# Side-chain swaps in a nanobody against a MerR-type HTH protein

The target was an HTH merR-type domain-containing protein from Actinomycetes, possibly a single domain of it: MRYTSIPPGYLTTELAAHACGVKPATIRDWVRRGLLHRTAGSTRHPLYLLDAVTTAHAAAKPTRPGQRRHPANPT

The starting binder was a nanobody (VHH): EVQLVESGGGLVQPGRSLTLSCAASGFFLSIPLNGWYRQAPGKQRELVAAISDYGALYADSVKGRFTISRDNAKNSIYLQMNSLRPEDTALYYCAAYDVSKGLAEYWGQGTQVTVSS

Backbone model:
């Protein structure tokens, strides 16, 4: 049951890939490279914050290197 | 500004079909990712289906019964729900994500689907 509970503000690997226009393997590559870390879910079914995916997407783009933003946590 | 308005909910018997619609307006005439979520009483909101230019994704509980589609010319997102079951009873929300604005998340107000004998 990969999708039985996805809280608002979180993306699965497949959703992140669709949102960014990349393959799921590319999302997994960002994780392997340390550009993206899960903050929920499990190793087999990770969930990523929207801000984390945005940050990883920007950091991975070859035409915009080094432009990073830290994820903003709601206080 | 993006606004999402869901419609098409109602009370239906098990085994019947419903089509939900979500009309989007504003800046998101070409939204890259859209989804349908649902929330049953006393439960957390869960993803039902998502769609992008790269295909559709479904929760296992609805795969083969529900179909998400998108009509970019009408700026609308649809959920065809077939073979409805009582456990599909929930408030259904349309959602949109905009990669151009850092994957901003937008929600509609929800439309109620009740499946009961």
């Amino acid at each position: 049951m990969r999708y039985t509970s996805i809280p608002p503000g979180y993306l699965t690997t497949e959703l992140a890939a669709h949102a960014c226009g990349v393959k799921p393997a590319t999302i997994r590559d960002w994780v392997r490279r340390g550009l993206l870390h899960r903050t929920a879910g499990s190793t087999r079914h990770p969930l990523y914050l929207l801000d984390a995916v945005t940050t990883a997407h920007a950091a991975a783009k070859p035409t915009r290197p080094g432009q990073r933003r830290h994820p903003a946590n709601p206080t | 500004e993006v606004q999402l308005v869901e419609s098409g909910g109602g009370l239906v018997q098990p085994g019947r079909s419903l089509t939900l619609s979500c009309a989007a307006s504003g800046f998101f005439l070409s939204i890259p990712l859209n989804g349908w979520y649902r929330q049953a009483p006393g439960k957390q909101r869960e993803l039902v289906a998502a769609i992008s230019d790269y295909g559709a994704l479904y929760a296992d509980s609805v795969k083969g019964r529900f179909t998400i589609s998108r009509d970019n010319a009408k700026n609308s997102i649809y959920l065809q729900m077939n073979s409805l079951r009582p456990e599909d009873t929930a408030l259904y929300y349309c959602a949109a994500y905009d990669v151009s604005k850092g994957l901003a998340e937008y929600w509609g107000q929800g439309t109620q689907v009740t499946v009961s004998s």

The site comprised helical target residues within E14–P24 and L50–H57, together with loop residues within M1–L11 and at V22 and K23. Numbering is sequential along each chain and follows no antibody scheme. All structures and outcomes described here were predicted by computation, and none was measured. Each variant was built from, and compared with, the best design so far, called the baseline.

## 1. L33A/Y54V/G55Y/Y58D

These swaps changed L33 in the binder's CDR1 and three CDR2 residues, whose contacts were unknown because the starting design could not be placed reliably on the target. Predicted affinity decreased. The variant could not be placed either, leaving no structural explanation.

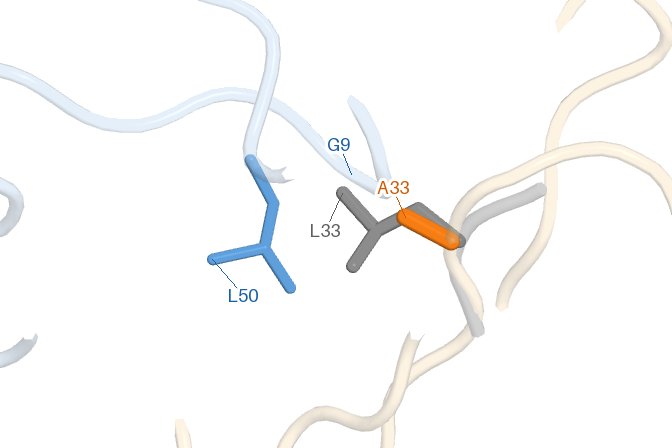
L33A near target G9 and L50, with the old binder laid onto the new pose (old side chain gray, new one orange, target residues blue). Each close-up shows one of several predicted models, with close polar atoms joined by dashes; the text follows the consensus of the predictions, so the two can differ.

## 2. L33F/G55S/A56I/G102K

Larger residues entered all three CDRs, again at positions with no established partners. The calculation disfavored the combination. Its binding geometry remained uncertain, and the starting design stayed as the baseline.

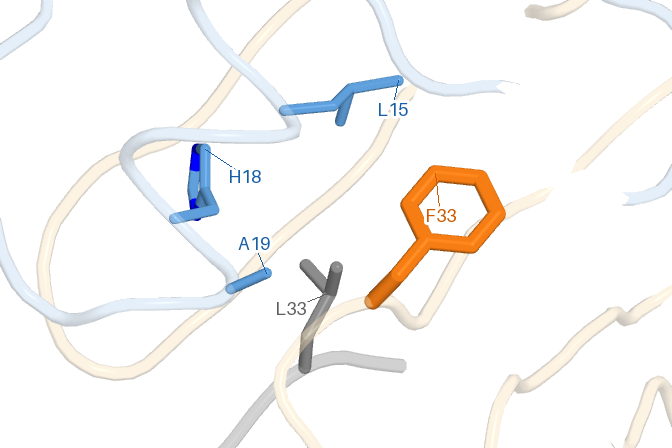
L33F beside target L15, H18 and A19.

## 3. S30P

Proline replaced S30 in CDR1, which had no assignable contacts. This variant was predicted to bind more tightly and became the baseline. The binder now adopted a well-defined pose, although P30 itself made no lasting contact with the target. Proline restricts the backbone, so it may have helped by steadying the loop.

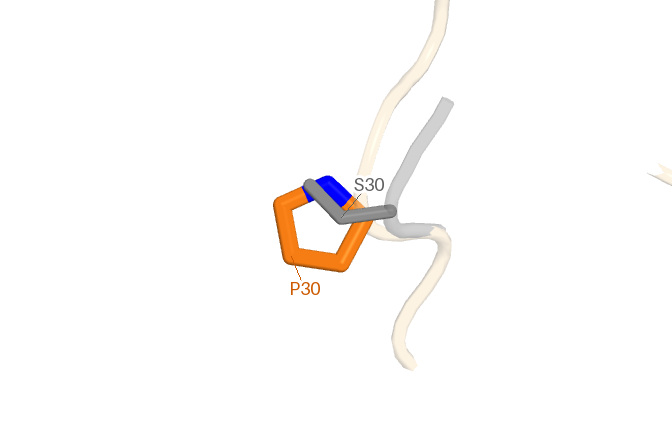
S30P, with no target residue close enough to be drawn.

## 4. L33V/A50F/Y54T/L57S

Before these swaps, binder L33 lay against target L15 and A19, A50 grazed target L15, and Y54 rested on target G21. Binder L57 covered target M1, E14, L15 and H18. Predicted affinity fell sharply, and no reliable pose remained. Shortening both leucines probably removed nonpolar packing around target L15, and phenylalanine may have crowded that patch, but the effects were not separated.

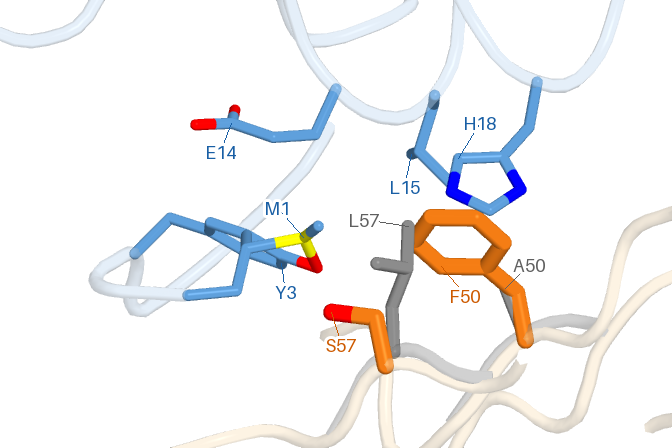
L57S and A50F laid onto the earlier pose, near target M1, E14, L15 and H18.

## 5. G55A/L57D/A59P

Of these CDR2 residues, G55 had brushed target H18, L57 had spanned target M1, E14, L15 and H18, and A59 had lacked a regular partner. The swaps were expected to hurt badly. The binder lost its defined placement, plausibly because aspartate put a negative charge against target L15 and near the acidic E14. The other two swaps could also have strained the backbone.

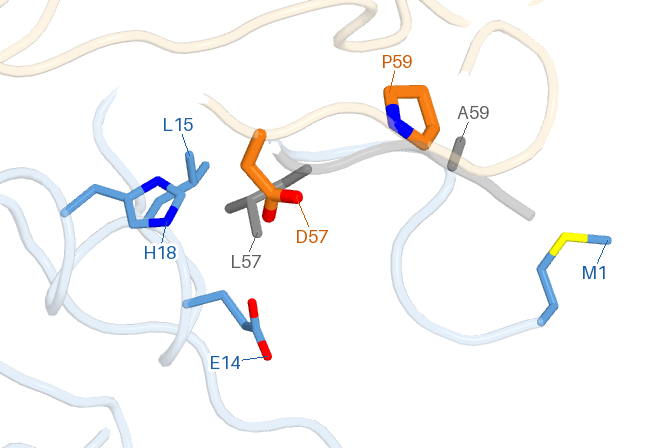
L57D and A59P with target M1, E14, L15 and H18.

## 6. P32T/D53S/Y54R/V99L

In the baseline, binder P32 lightly touched target H18 and A19, while D53 had no consistent contact. Binder Y54 and V99 rested on target G21 and A19, respectively. Predicted affinity increased greatly, and all four swaps were carried forward.

The new R54 hydrogen-bonded to the backbone of target V22, and L99 reached target C20 and H57. Neither T32 nor S53 held a steady contact in this model. In the binder's framework, E46 gained packing and a hydrogen bond with target T4, and L47 met target M1. Binder D60 lost its salt bridge to target R2, and L103 left target L50. Arginine's hydrogen bond and leucine's longer reach may have seated the binder better, though this variant isolated neither.

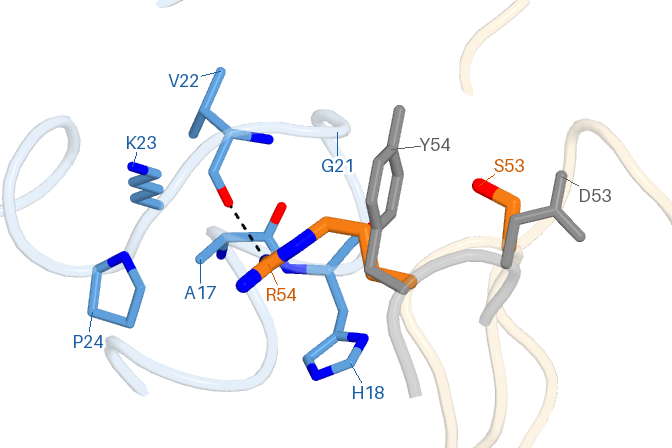
Y54R and D53S near target H18, G21, V22 and K23.

## 7. F28T/K101G/A104H

These swaps altered one CDR1 and two CDR3 residues, none of which had engaged the target consistently. The calculation favored the variant, making it the new baseline. G101 only skimmed target T54, and T28 and H104 found no regular partners.

Elsewhere, binder L33 added packing on target H18. Binder L103 regained target L50 and formed a backbone hydrogen bond to target T54, replacing one from G102. The benefit may therefore have been indirect, perhaps through a resettling of CDR3.

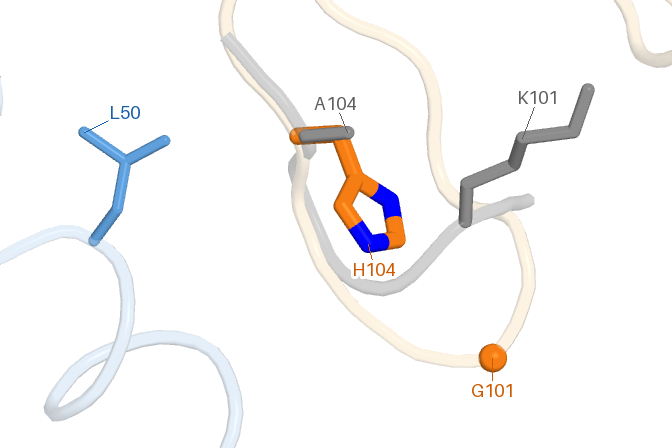
K101G and A104H near target L50, with the old binder laid onto the new pose.

## 8. P30S/T32S/R54Y/L99I

In the updated baseline, binder T32 sat against target A19 and hydrogen-bonded to its backbone, while P30 still had no partner. Binder R54 lay along target H18 and bonded to the V22 backbone, and L99 touched target H57. The variant was predicted to bind far more weakly.

S30 and S32 made no steady contacts, Y54 packed and hydrogen-bonded at target G21 instead, and I99 barely reached target A19. Packing by binder R45 on target P8, and by L47 and L57 on target M1, also disappeared. Several anchors seemed to have loosened together.

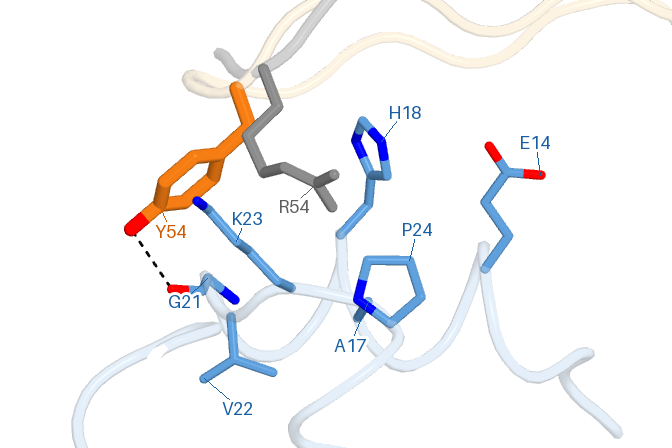
R54Y among target H18, G21, V22 and their neighbors.

## 9. R54E

This swap reversed the charge of binder R54, the partner of target H18 and the V22 backbone. A large decrease in predicted affinity followed. E54 merely rested on target G21, and binder L33 lost contact with target H18. Glutamate cannot donate a hydrogen bond to a backbone carbonyl as arginine can, which likely contributed. Tyrosine at this position had also stopped at G21, suggesting that both reach and bonding mattered.

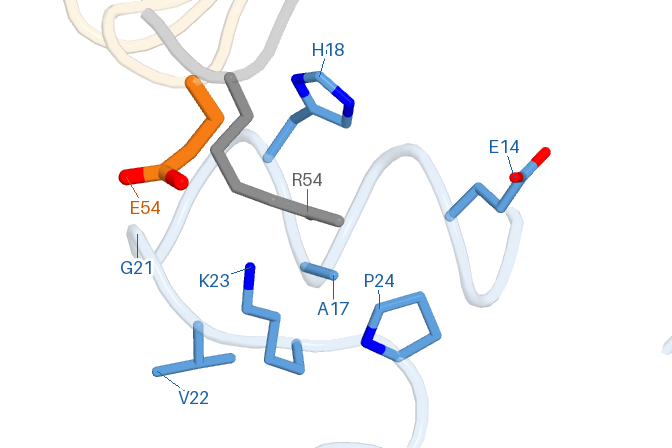
R54E with target E14, H18, G21 and V22.

## 10. T32V/L57T/A59L

Binder T32 had packed and hydrogen-bonded at target A19, L57 had covered target M1, L15 and H18, and A59 had touched target T4. The calculation strongly disfavored these replacements. V32 kept the packing but lacked the hydroxyl for the bond, T57 contacted only target E14, and L59 stayed on target T4. The missing bond and the uncovered nonpolar patch were both plausible causes.

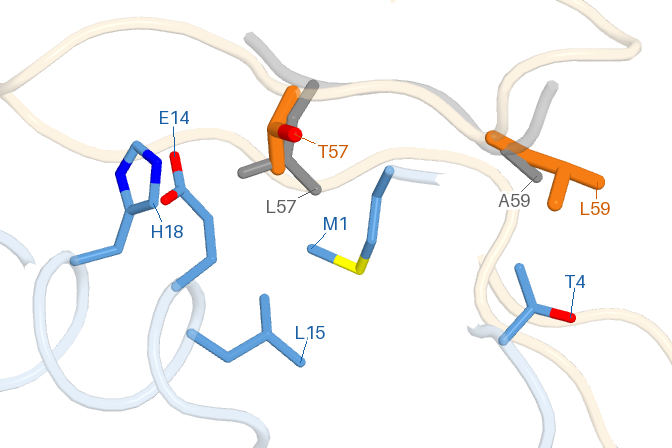
L57T and A59L beside target M1, T4, E14, L15 and H18.

## 11. S52G

Glycine replaced binder S52, which had nestled against target H18 and hydrogen-bonded to it. Much weaker binding was predicted. G52 scarcely touched the histidine, and framework residues E46 and L47 lost their hydrogen bonds to target T4. This small serine therefore appeared to help position the binder well beyond its own contact.

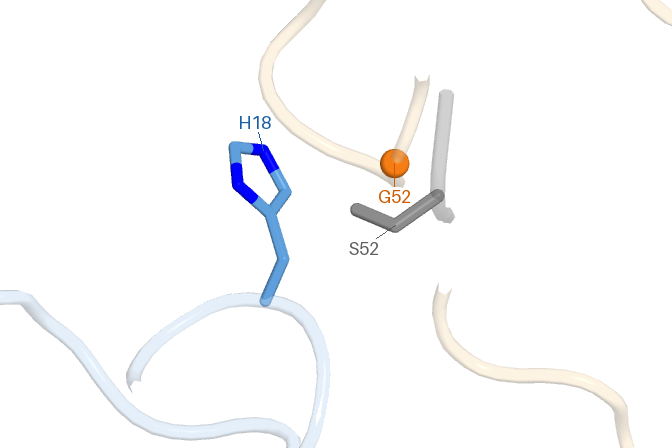
S52G next to target H18.

## 12. T32P

This swap restored the starting proline in place of binder T32, which had both packed and hydrogen-bonded at target A19. It was expected to hurt considerably. P32 still touched A19 but formed no bond, while binder E46 lost target T4 and L57 lost target L15. The result supported a role for threonine in the gain of variant 6. Its hydroxyl and methyl groups may have worked together, since serine had not held the contact in variant 8.

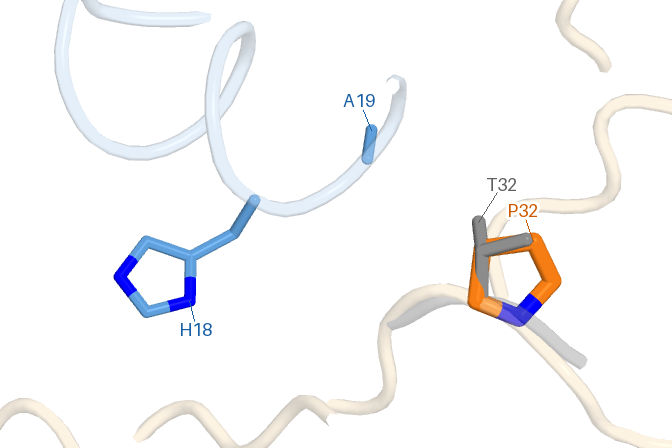
T32P beside target H18 and A19.

## 13. S52Q/G101V/L103H

Binder S52 had bonded to target H18, and G101 had grazed target T54. Binder L103 had lain among target A19, L50 and V53, with its backbone bonded to T54. Predicted affinity dropped steeply, and the pose became uncertain. Histidine was probably too polar for the leucine's site, although added bulk at 52 or 101 could also have been responsible.

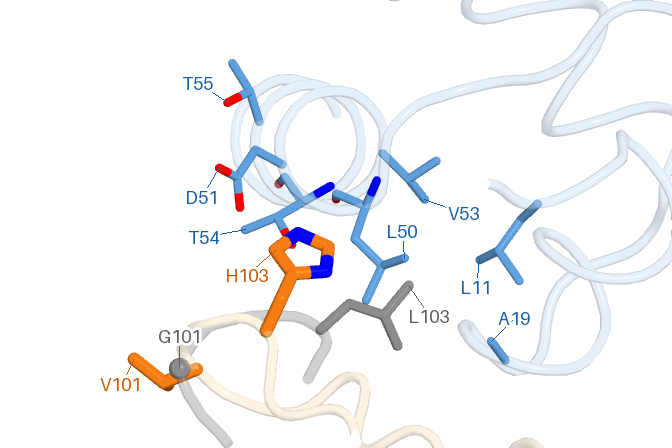
L103H and G101V laid onto the earlier pose, near target A19, L50, V53 and T54.

## 14. R54Y/G55L/Y58S/G102L

Binder R54 had engaged target H18 and V22, and Y58 had paired backbone to backbone with target M1. Binder G55 and G102 had lightly touched target H18 and T54, respectively. The variant was heavily disfavored by the calculation and could not be placed reliably. Losing arginine may have combined with crowding where leucines replaced the glycines.

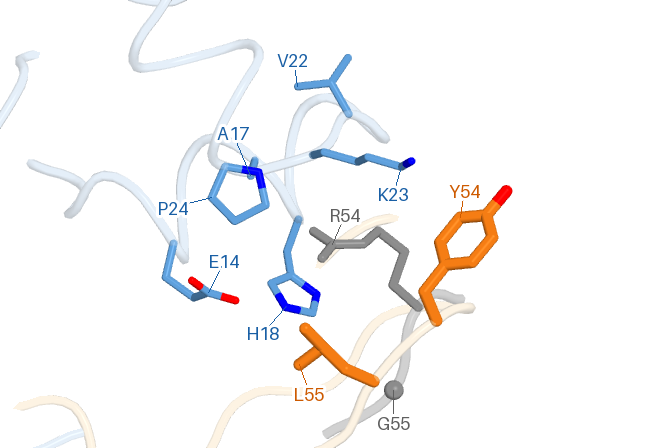
R54Y and G55L laid onto the earlier pose, near target E14, H18 and V22.

## 15. S52R

Arginine replaced binder S52, the hydrogen-bond partner of target H18. The binder was predicted to bind much more weakly, with no dependable pose. The long, charged side chain probably did not fit against the histidine. Together with S52G, this suggested that the position called for a residue both small and able to hydrogen-bond.

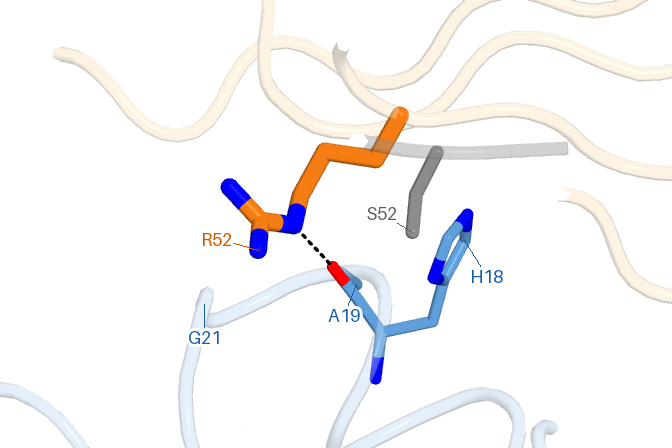
S52R with target H18, A19 and G21.

## 16. P30S/T32S/S53D/R54E

Binder P30 and S53 had no steady partners, whereas T32 had held target A19 and R54 had held target H18 and V22. Predicted affinity decreased markedly, and the placement was no longer defined. R54E had already been costly alone, and a neighboring acid and the altered CDR1 may have added to the disruption.

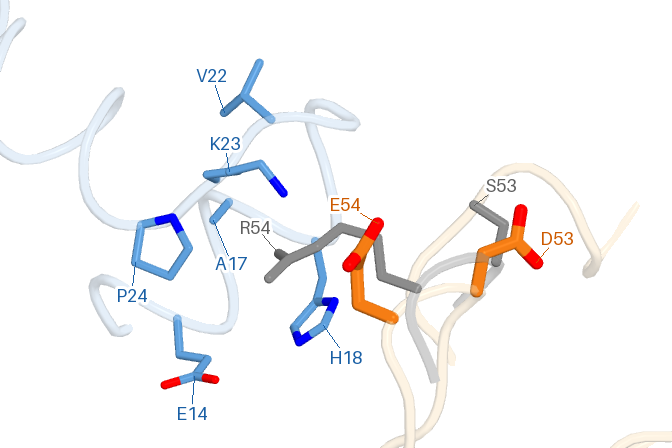
R54E and S53D near target E14, H18, V22 and K23.

## The final design and what the target favored

The best design was variant 7, which carried F28T/S30P/P32T/D53S/Y54R/V99L/K101G/A104H and was predicted to bind far more tightly than the start, with a confidently modelled interface.

Final sequence: EVQLVESGGGLVQPGRSLTLSCAASGFTLPITLNGWYRQAPGKQRELVAAISSRGALYADSVKGRFTISRDNAKNSIYLQMNSLRPEDTALYYCAAYDLSGGLHEYWGQGTQVTVSS

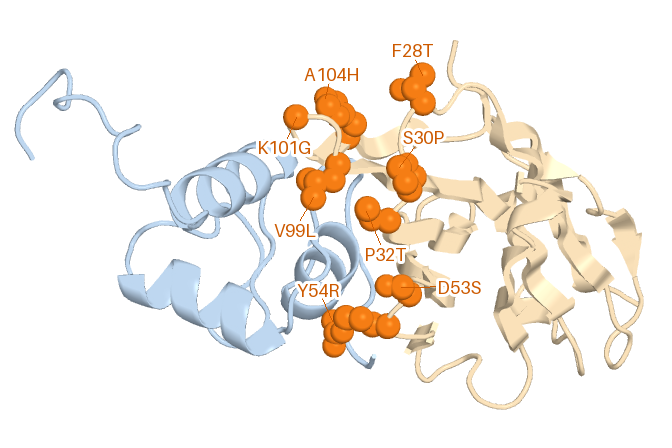
The final complex, with the target pale blue, the binder pale orange and side chains that differ from the start as orange spheres.

The predictions favored three hydrogen-bonding binder residues around target H18–V22, each supported by a single swap: threonine at 32 for the A19 backbone, serine at 52 for H18, and arginine at 54 for the V22 backbone.

They also favored designs with leucines on the surrounding surface: binder L33 and L57 around target L15 and H18, L99 on target H57, and L103 on target A19, L50 and V53. This evidence was less direct, because these positions changed only in combinations. Binder residues 44–47 and 58–60 held the target's N-terminal loop, partly through backbone pairing, and the untested Y97 and E105 also covered target L50.

The changes to avoid, according to the predictions, were removing or greatly enlarging the side chain at 52, placing proline at 32, and placing glutamate at 54. Combinations that shortened the interface leucines, made them polar or put bulky residues in place of the CDR2 and CDR3 glycines were also disfavored.